Student: The target is the sucrose-specific IIC component of a PTS system from Erwiniaceae, possibly just one domain: MEHQRLATAVLAALGGADNLATLRYCASRVRIRLHDSAQLDRQLIEQQPSVRALLEVTVAPQLTELQLVMGPGQARPLYQALVELVGKK

The starting binder is an antibody Fv: VH: QVQLQQPGAELVKPGASVKLSCKASGYTSAFDFMHWVKQRPGRGLEWIGRIFPYLGLAAYNEKFKSKATLTVDKPSSTAYMALSSLTSADSAVYYCARVINSFTRRDFYWGQGTTLTVSS VL: QAVVTQESALTTSPGETVTLTCRSSTGAVTTSNNANWVQEKPDHLFTGLIGGTSNRFPGVPARFSGSLIGDKAALTITGGQTEDEAIYFCALIYNGALVFGGGTKLTVL

Predicted starting complex, target first:
Amino acid sequence: MEHQRLATAVLAALGGADNLATLRYCASRVRIRLHDSAQLDRQLIEQQPSVRALLEVTVAPQLTELQLVMGPGQARPLYQALVELVGKK
Amino acid sequence: QVQLQQPGAELVKPGASVKLSCKASGYTSAFDFMHWVKQRPGRGLEWIGRIFPYLGLAAYNEKFKSKATLTVDKPSSTAYMALSSLTSADSAVYYCARVINSFTRRDFYWGQGTTLTVSS
Amino acid sequence: QAVVTQESALTTSPGETVTLTCRSSTGAVTTSNNANWVQEKPDHLFTGLIGGTSNRFPGVPARFSGSLIGDKAALTITGGQTEDEAIYFCALIYNGALVFGGGTKLTVL
Repeated sequence: MEHQRLATAVLAALGGADNLATLRYCASRVRIRLHDSAQLDRQLIEQQPSVRALLEVTVAPQLTELQLVMGPGQARPLYQALVELVGKK
Repeated sequence: QVQLQQPGAELVKPGASVKLSCKASGYTSAFDFMHWVKQRPGRGLEWIGRIFPYLGLAAYNEKFKSKATLTVDKPSSTAYMALSSLTSADSAVYYCARVINSFTRRDFYWGQGTTLTVSS
Repeated sequence: QAVVTQESALTTSPGETVTLTCRSSTGAVTTSNNANWVQEKPDHLFTGLIGGTSNRFPGVPARFSGSLIGDKAALTITGGQTEDEAIYFCALIYNGALVFGGGTKLTVL
């Protein structure tokens, strides 16, 4: 429930499941690419206590990856909650 | 019809506080946001802030950060804006606006506004 | 910080078509900006016209339409009428905030 609420806020900030082009994670980060980056509400993500930082990383010309920096062990639970919400159409 | 209900008018004294209400027909999704806007004659429209009702989290225009506090009561579907330390500069019409802003759905609804008069 | 720019004033005549524009300092306006158009008449008569770029609010006359034209949001009044004389504001969503233009004063002569 706590991770589901966090994932819901993240999706709202990103313009919803249909705006997600890719969703990945690593040890400390959830990595997101959007179809339309203009849809981002940065402050809503930054207001989440569990998100330590929101980074925008240019991975190619005109392609920015959003990276949510999480605490140790917290990237996977958020990633899994996001996958579950995206699959619940 | 009317999806947002605001009181028509409020009369308050300088130095006081007021809590303006905006009753919605319910929050239908996690992409549903409530915005607040100030209108003064000849001064255009000013964005005060927005609240994310799903989690009760607010964001503010820096100009209003010390003046306004946004809250929501989810059971009654009512958003509130508290304005503190009122002066004549706070006399204005205040609108709430319900914004749905997801990749596949973009909707925008205005309340009818509350006229706030700050007068001795 | 996004700045939204509108024409300060436009003049039209009854029966003519006029287009008001809404430009963003941050780049092209897209549907993600959820463009909204509102009409202000004397005595603070505030009427919502268009939301979601092109969606007319209930009760708004069909002569009002919203679109994207080039890099801008646009409000088109087809066959304008004398009662359309007003100030028109556009608003865009940017980074979760609502950013207003300065308004266009439309005169109908």

Where do they meet?

Tutor: On a surface of helices, including Thr8, Ala12 and Leu44, and loops, including Gly15, Asp36 and Asp41. All structures and binding effects here are computed, not measured. Binder residues carry H: or L: for heavy or light chain, numbered sequentially along each; target residues have no prefix. Each variant is compared with the reference, the best design so far.

Student: In the light-chain loops, L:Ser32 hydrogen-bonds to Asp36 and Gln39 and rests against Ala38, while L:Asn95 bonds to Arg42's backbone. Does L:S32G + L:N95G outperform the starting design?

Tutor: Yes, by a large predicted margin, and it becomes the reference. Both glycines only graze the target, but H:Phe31 gains Leu11 and H:Tyr54 gains Arg5, while H:Ala59 loosens from Gln43. Removing the side chains may let the binder settle better, though neither replacement can be credited alone.

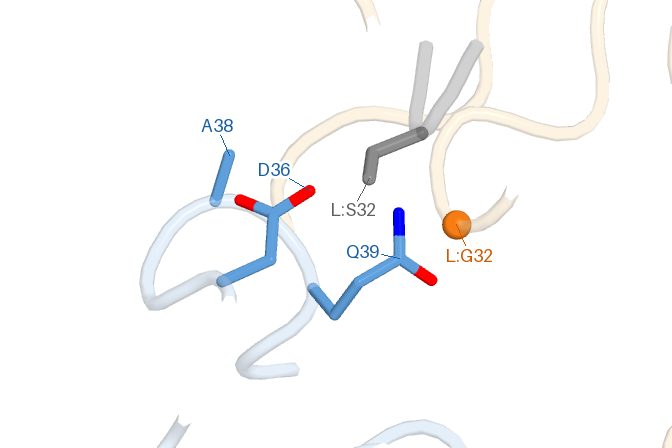
L:S32G near Asp36, Ala38 and Gln39, with the old side chain gray, the new orange and target residues blue. The close-ups each come from a single predicted structure, whose polar contacts are dashed; the description keeps to bonds found in a majority of the models.

Student: H:Phe52, in CDR-H2, lies against Ala9, Ala12 and Leu44. Would H:F52S outcompete the reference?

Tutor: No, it would plausibly lose. Serine makes no lasting contact, and H:Phe33 loses Ala12 and Leu44 too. This nonpolar patch probably needs a large hydrophobic cover.

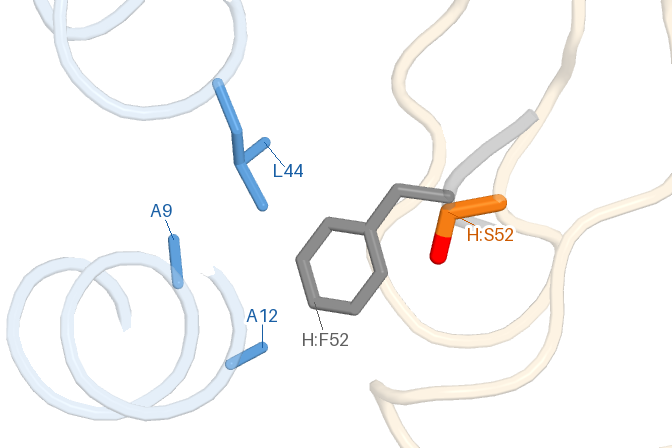
H:F52S beside Ala9, Ala12 and Leu44.

Student: L:Gly96 brushes Leu40 and Asp41. In your opinion, does L:G96K push affinity up or down?

Tutor: Down, by prediction. Lysine hydrogen-bonds to Gln43 but forms no salt bridge with Asp41. That bond may not repay confining a long, charged side chain.

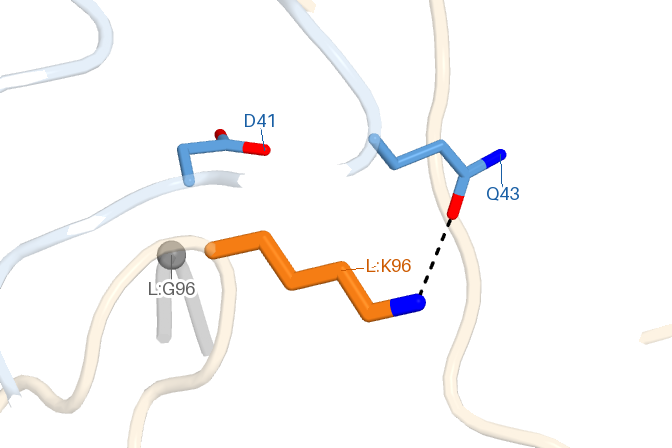
L:G96K with Asp41 and Gln43.

Student: H:Ala58 bonds through its backbone to Gln47, and L:Gly32 skims Asp36 and Gln39. Would you keep H:A58T + L:G32S or drop it?

Tutor: Drop it; predicted binding suffers badly. The Gln47 bond disappears, as does one from L:Thr30 to Asp36, and the restored serine doesn't recover its original bonds. Either replacement could be displacing its loop.

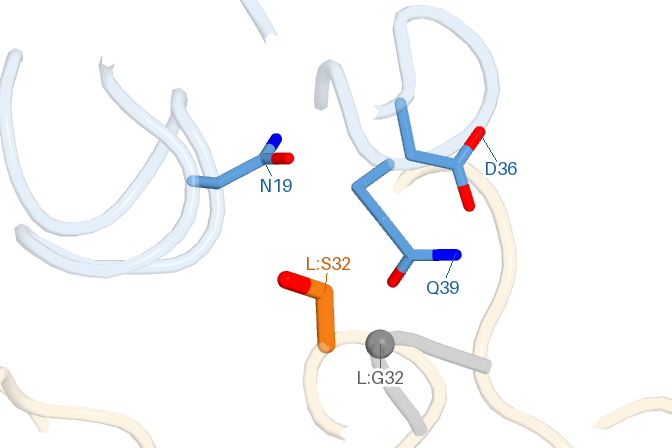
L:G32S near Asn19, Asp36 and Gln39.

Student: H:Tyr54 rests on Arg5 and Thr8. Does H:Y54Q outperform the reference?

Tutor: No, it underperforms heavily in the model. Glutamine finds no stable partner, and L:Thr30 loses Asp36. The broad ring likely gives this helix a surface that a flexible amide cannot.

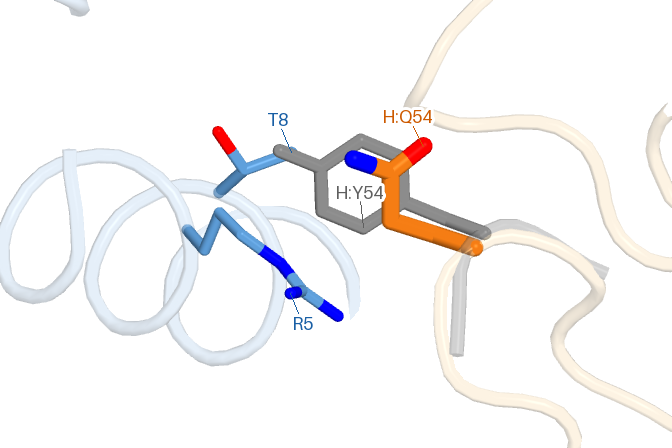
H:Y54Q beside Arg5 and Thr8.

Student: H:Ala59 lightly touches Gln43, and H:Asn101, in CDR-H3, grazes Ala12, Gly15 and Gly16. Would H:A59I + H:N101Y outcompete the reference?

Tutor: No, it is expected to lose by a lot. Yet isoleucine packs against Gln43, tyrosine meets Gly15, and H:Phe103 reaches Lys89. These contacts don't explain the loss; one of the bulkier residues may fit poorly.

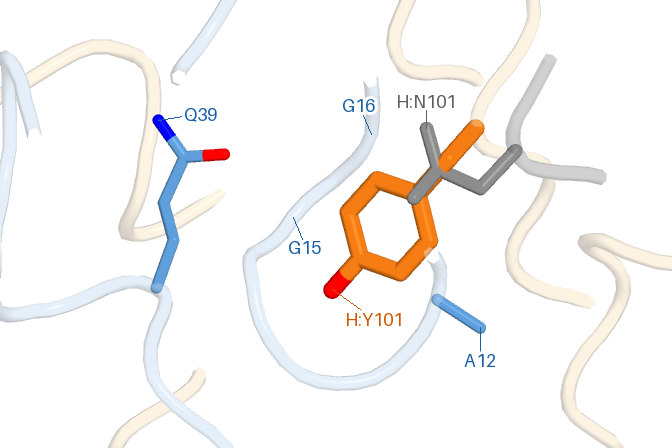
H:N101Y with Ala12, Gly15, Gly16 and Gln39.

Student: From that same lightly touching asparagine, which way does H:N101I move affinity?

Tutor: Up, the prediction says, so this becomes the reference. Isoleucine sits on Gly15, H:Phe103 reaches Lys89, and H:Arg106 gains a salt bridge with Asp18. Glycine leaves the target's backbone exposed, and fitting against it may steady the whole CDR-H3 loop.

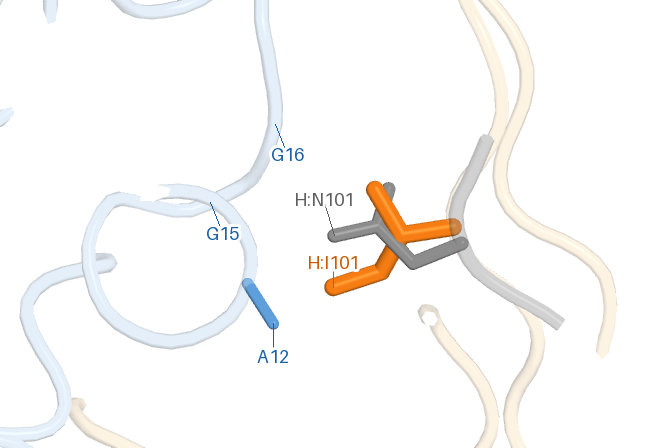
H:N101I beside Ala12, Gly15 and Gly16.

Student: Now H:Ile101 covers Gly15, and L:Gly32 just reaches Gln39. Keep or drop H:I101Q + L:G32Y?

Tutor: Either way; predicted binding hardly shifts, and the reference stays. Glutamine still covers Gly15. Tyrosine bonds to Asp18's backbone and spreads over Asn19, His35, Asp36 and Gln39, while L:Ile93's backbone bonds to Gln39. Both may be tolerated, or one may offset the other.

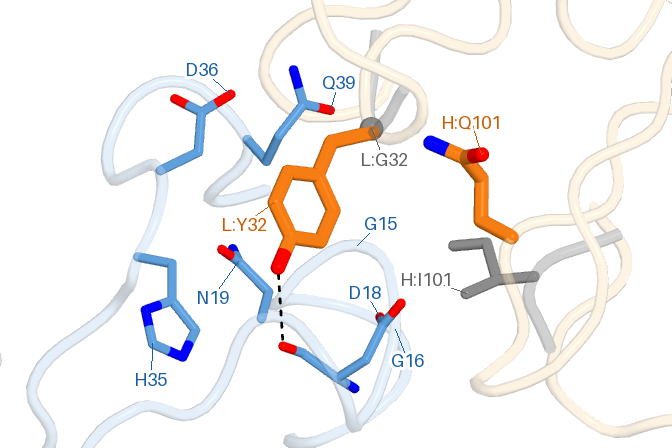
L:G32Y + H:I101Q among Gly15, Gly16, Asp18, Asn19, His35, Asp36 and Gln39.

Student: H:Leu55 has only glancing contact with Arg5, Ala9 and Gln48, like L:Gly32 with Gln39. Does H:L55I + L:G32T outperform the reference?

Tutor: No, its predicted binding is much weaker. Isoleucine meets Leu44 and threonine bonds to Asp36, but H:Ala58 loses its bond to Gln47 and H:Arg106 its bond to Gln39. Both new residues branch near the backbone, which might distort their loops.

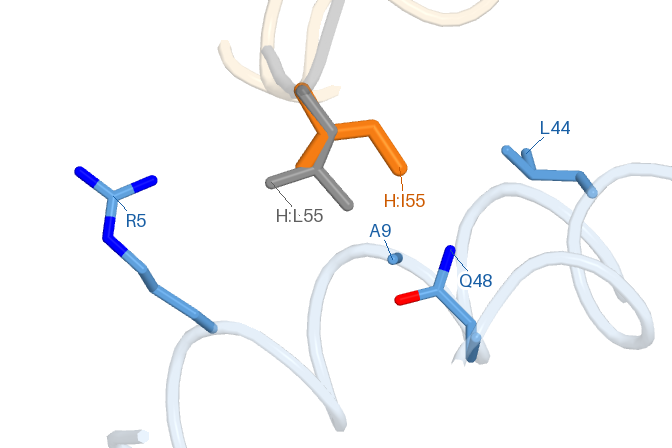
H:L55I with Arg5, Ala9, Leu44 and Gln48.

Student: L:Gly95 now shares a backbone-to-backbone hydrogen bond with Ala38. Changing it along with that loosely placed leucine, would H:L55I + L:G95D outcompete the reference?

Tutor: No, it would plausibly lose by a wide margin. Aspartate forms a salt bridge with Arg42 but sits near the like-charged Asp41, and the Ala38 bond goes. H:Leu57 loses Leu44, and H:Arg106 its bridge to Asp18. Repulsion may contribute, but H:L55I, barely in contact here, appears in both failures and is also suspect.

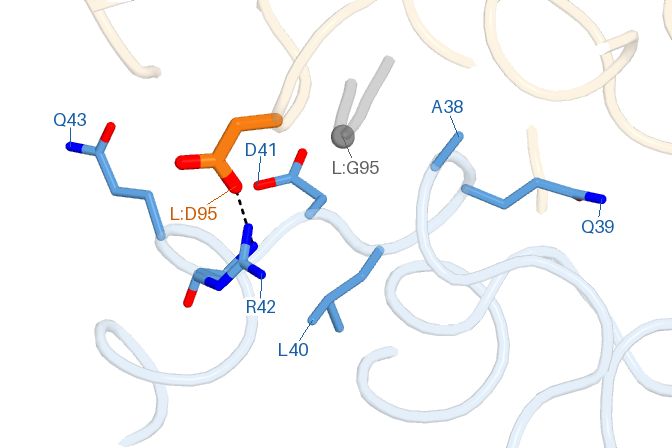
L:G95D beside Ala38, Gln39, Leu40, Asp41, Arg42 and Gln43.

Student: H:Phe31, in CDR-H1, contacts Thr8, Leu11 and Ala12, and H:Ala59 now sits against Gln43. Does H:F31Y + H:A59S send affinity up or down?

Tutor: Sharply down, as modelled. Serine hydrogen-bonds to Gln43, but tyrosine loses Leu11. Its hydroxyl may be unwelcome in that nonpolar spot, although the serine could share the blame.

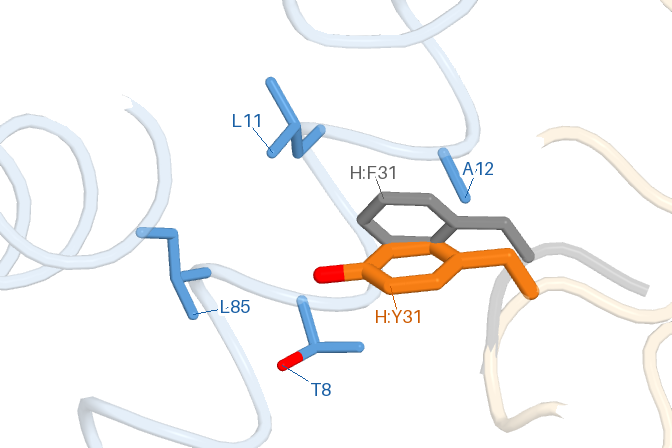
H:F31Y with Thr8, Leu11, Ala12 and Leu85.

Student: H:Arg50 forms a salt bridge with Asp41, and L:Thr26 scarcely reaches Ala38. Would you keep H:R50W + L:T26V?

Tutor: Drop it; predicted binding suffers greatly. The variant has no reliable placement, so its contacts can't be read. Losing the charge pair is the likelier cause, but it isn't tested alone.

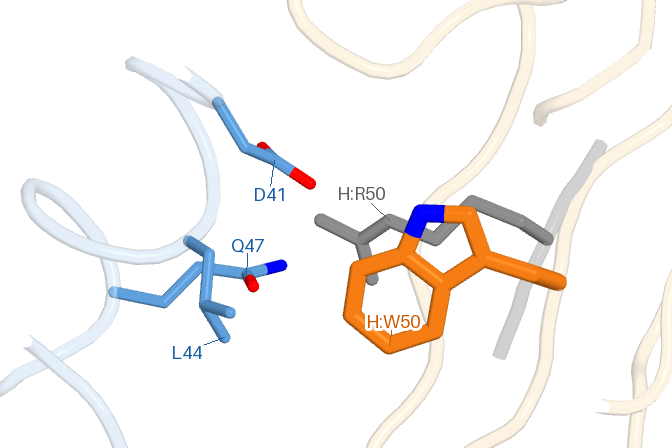
H:R50W, laid onto the reference's pose, with Asp41, Leu44 and Gln47.

Student: H:Leu57 lies along Leu44 and Gln47. Does H:L57M outperform the reference?

Tutor: No, they are predicted to perform alike, so leucine stays. Methionine keeps both contacts and adds Gln48. Either hydrophobic chain seems adequate.

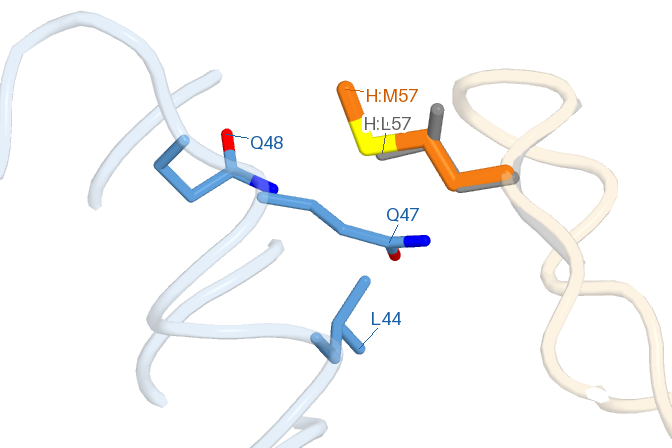
H:L57M beside Leu44, Gln47 and Gln48.

Student: H:Phe103 contacts Ala17, Asp18 and Lys89. Would H:F103Y outcompete the reference?

Tutor: Plausibly not; they look evenly matched, and phenylalanine stays. Tyrosine touches the same residues, so the ring probably does the work and the hydroxyl adds little.

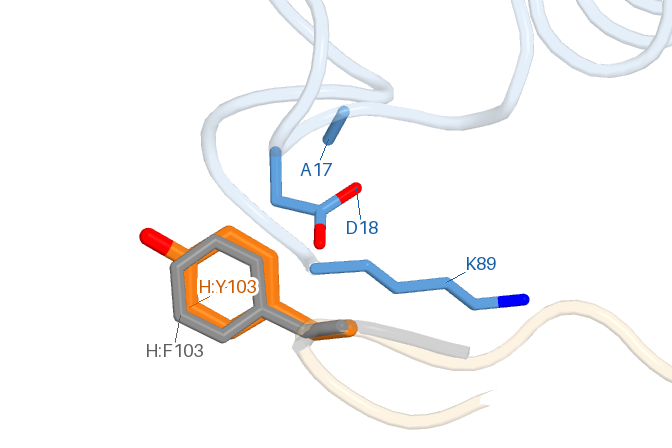
H:F103Y with Ala17, Asp18 and Lys89.

Student: H:Arg106 hydrogen-bonds to Gly15's backbone and Gln39, besides its salt bridge with Asp18. Where does H:R106Y take affinity?

Tutor: Far down, by prediction. Tyrosine preserves both hydrogen bonds and packs against Gln39, but the salt bridge is gone. That points to the positive charge as important.

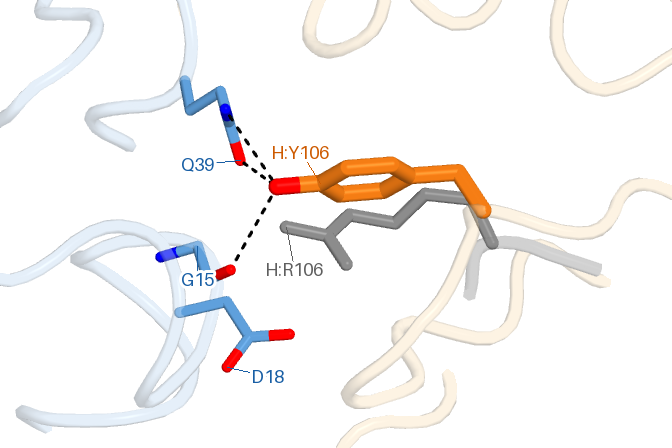
H:R106Y beside Gly15, Asp18 and Gln39.

Student: Which design comes out best overall?

Tutor: The one carrying L:S32G + L:N95G + H:N101I, predicted to bind far better than the start, with a confidently modelled interface: VH: QVQLQQPGAELVKPGASVKLSCKASGYTSAFDFMHWVKQRPGRGLEWIGRIFPYLGLAAYNEKFKSKATLTVDKPSSTAYMALSSLTSADSAVYYCARVIISFTRRDFYWGQGTTLTVSS VL: QAVVTQESALTTSPGETVTLTCRSSTGAVTTGNNANWVQEKPDHLFTGLIGGTSNRFPGVPARFSGSLIGDKAALTITGGQTEDEAIYFCALIYGGALVFGGGTKLTVL

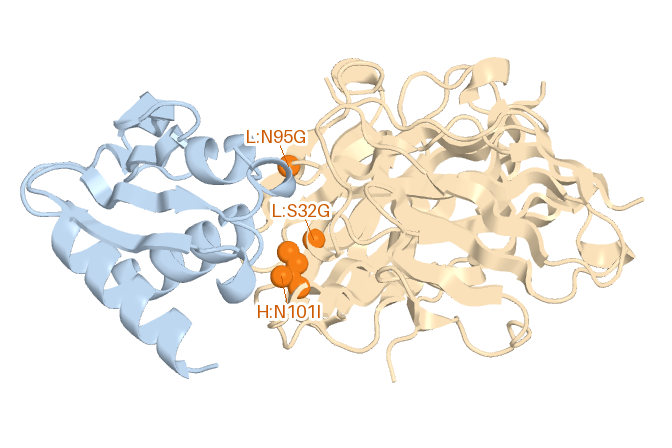
The whole final complex, with the target pale blue, the binder pale orange and side chains that differ from the start as orange spheres.

Student: So what does this target want from a binder?

Tutor: The predictions favor aromatic cover over the helical patch from Arg5 to Ala12 and Leu44, supplied by H:Phe31, H:Phe33, H:Phe52 and H:Tyr54. They favor positive charge at H:Arg106, facing Asp18, and probably at H:Arg50, facing Asp41. Isoleucine suits H:101 against Gly15, while H:57 takes leucine or methionine and H:103 phenylalanine or tyrosine. Glycines at L:32 and L:95 do well together, though tyrosine at L:32 holds level alongside H:Gln101.

They argue against trading the H:52 or H:54 rings for polar side chains, putting lysine at L:96, or removing the charge at H:106. Less certainly, avoid branching at H:55 or H:58, enlarging H:59, and placing an acid near Asp41. New contacts alone do not promise better predicted binding, especially when existing ones are lost.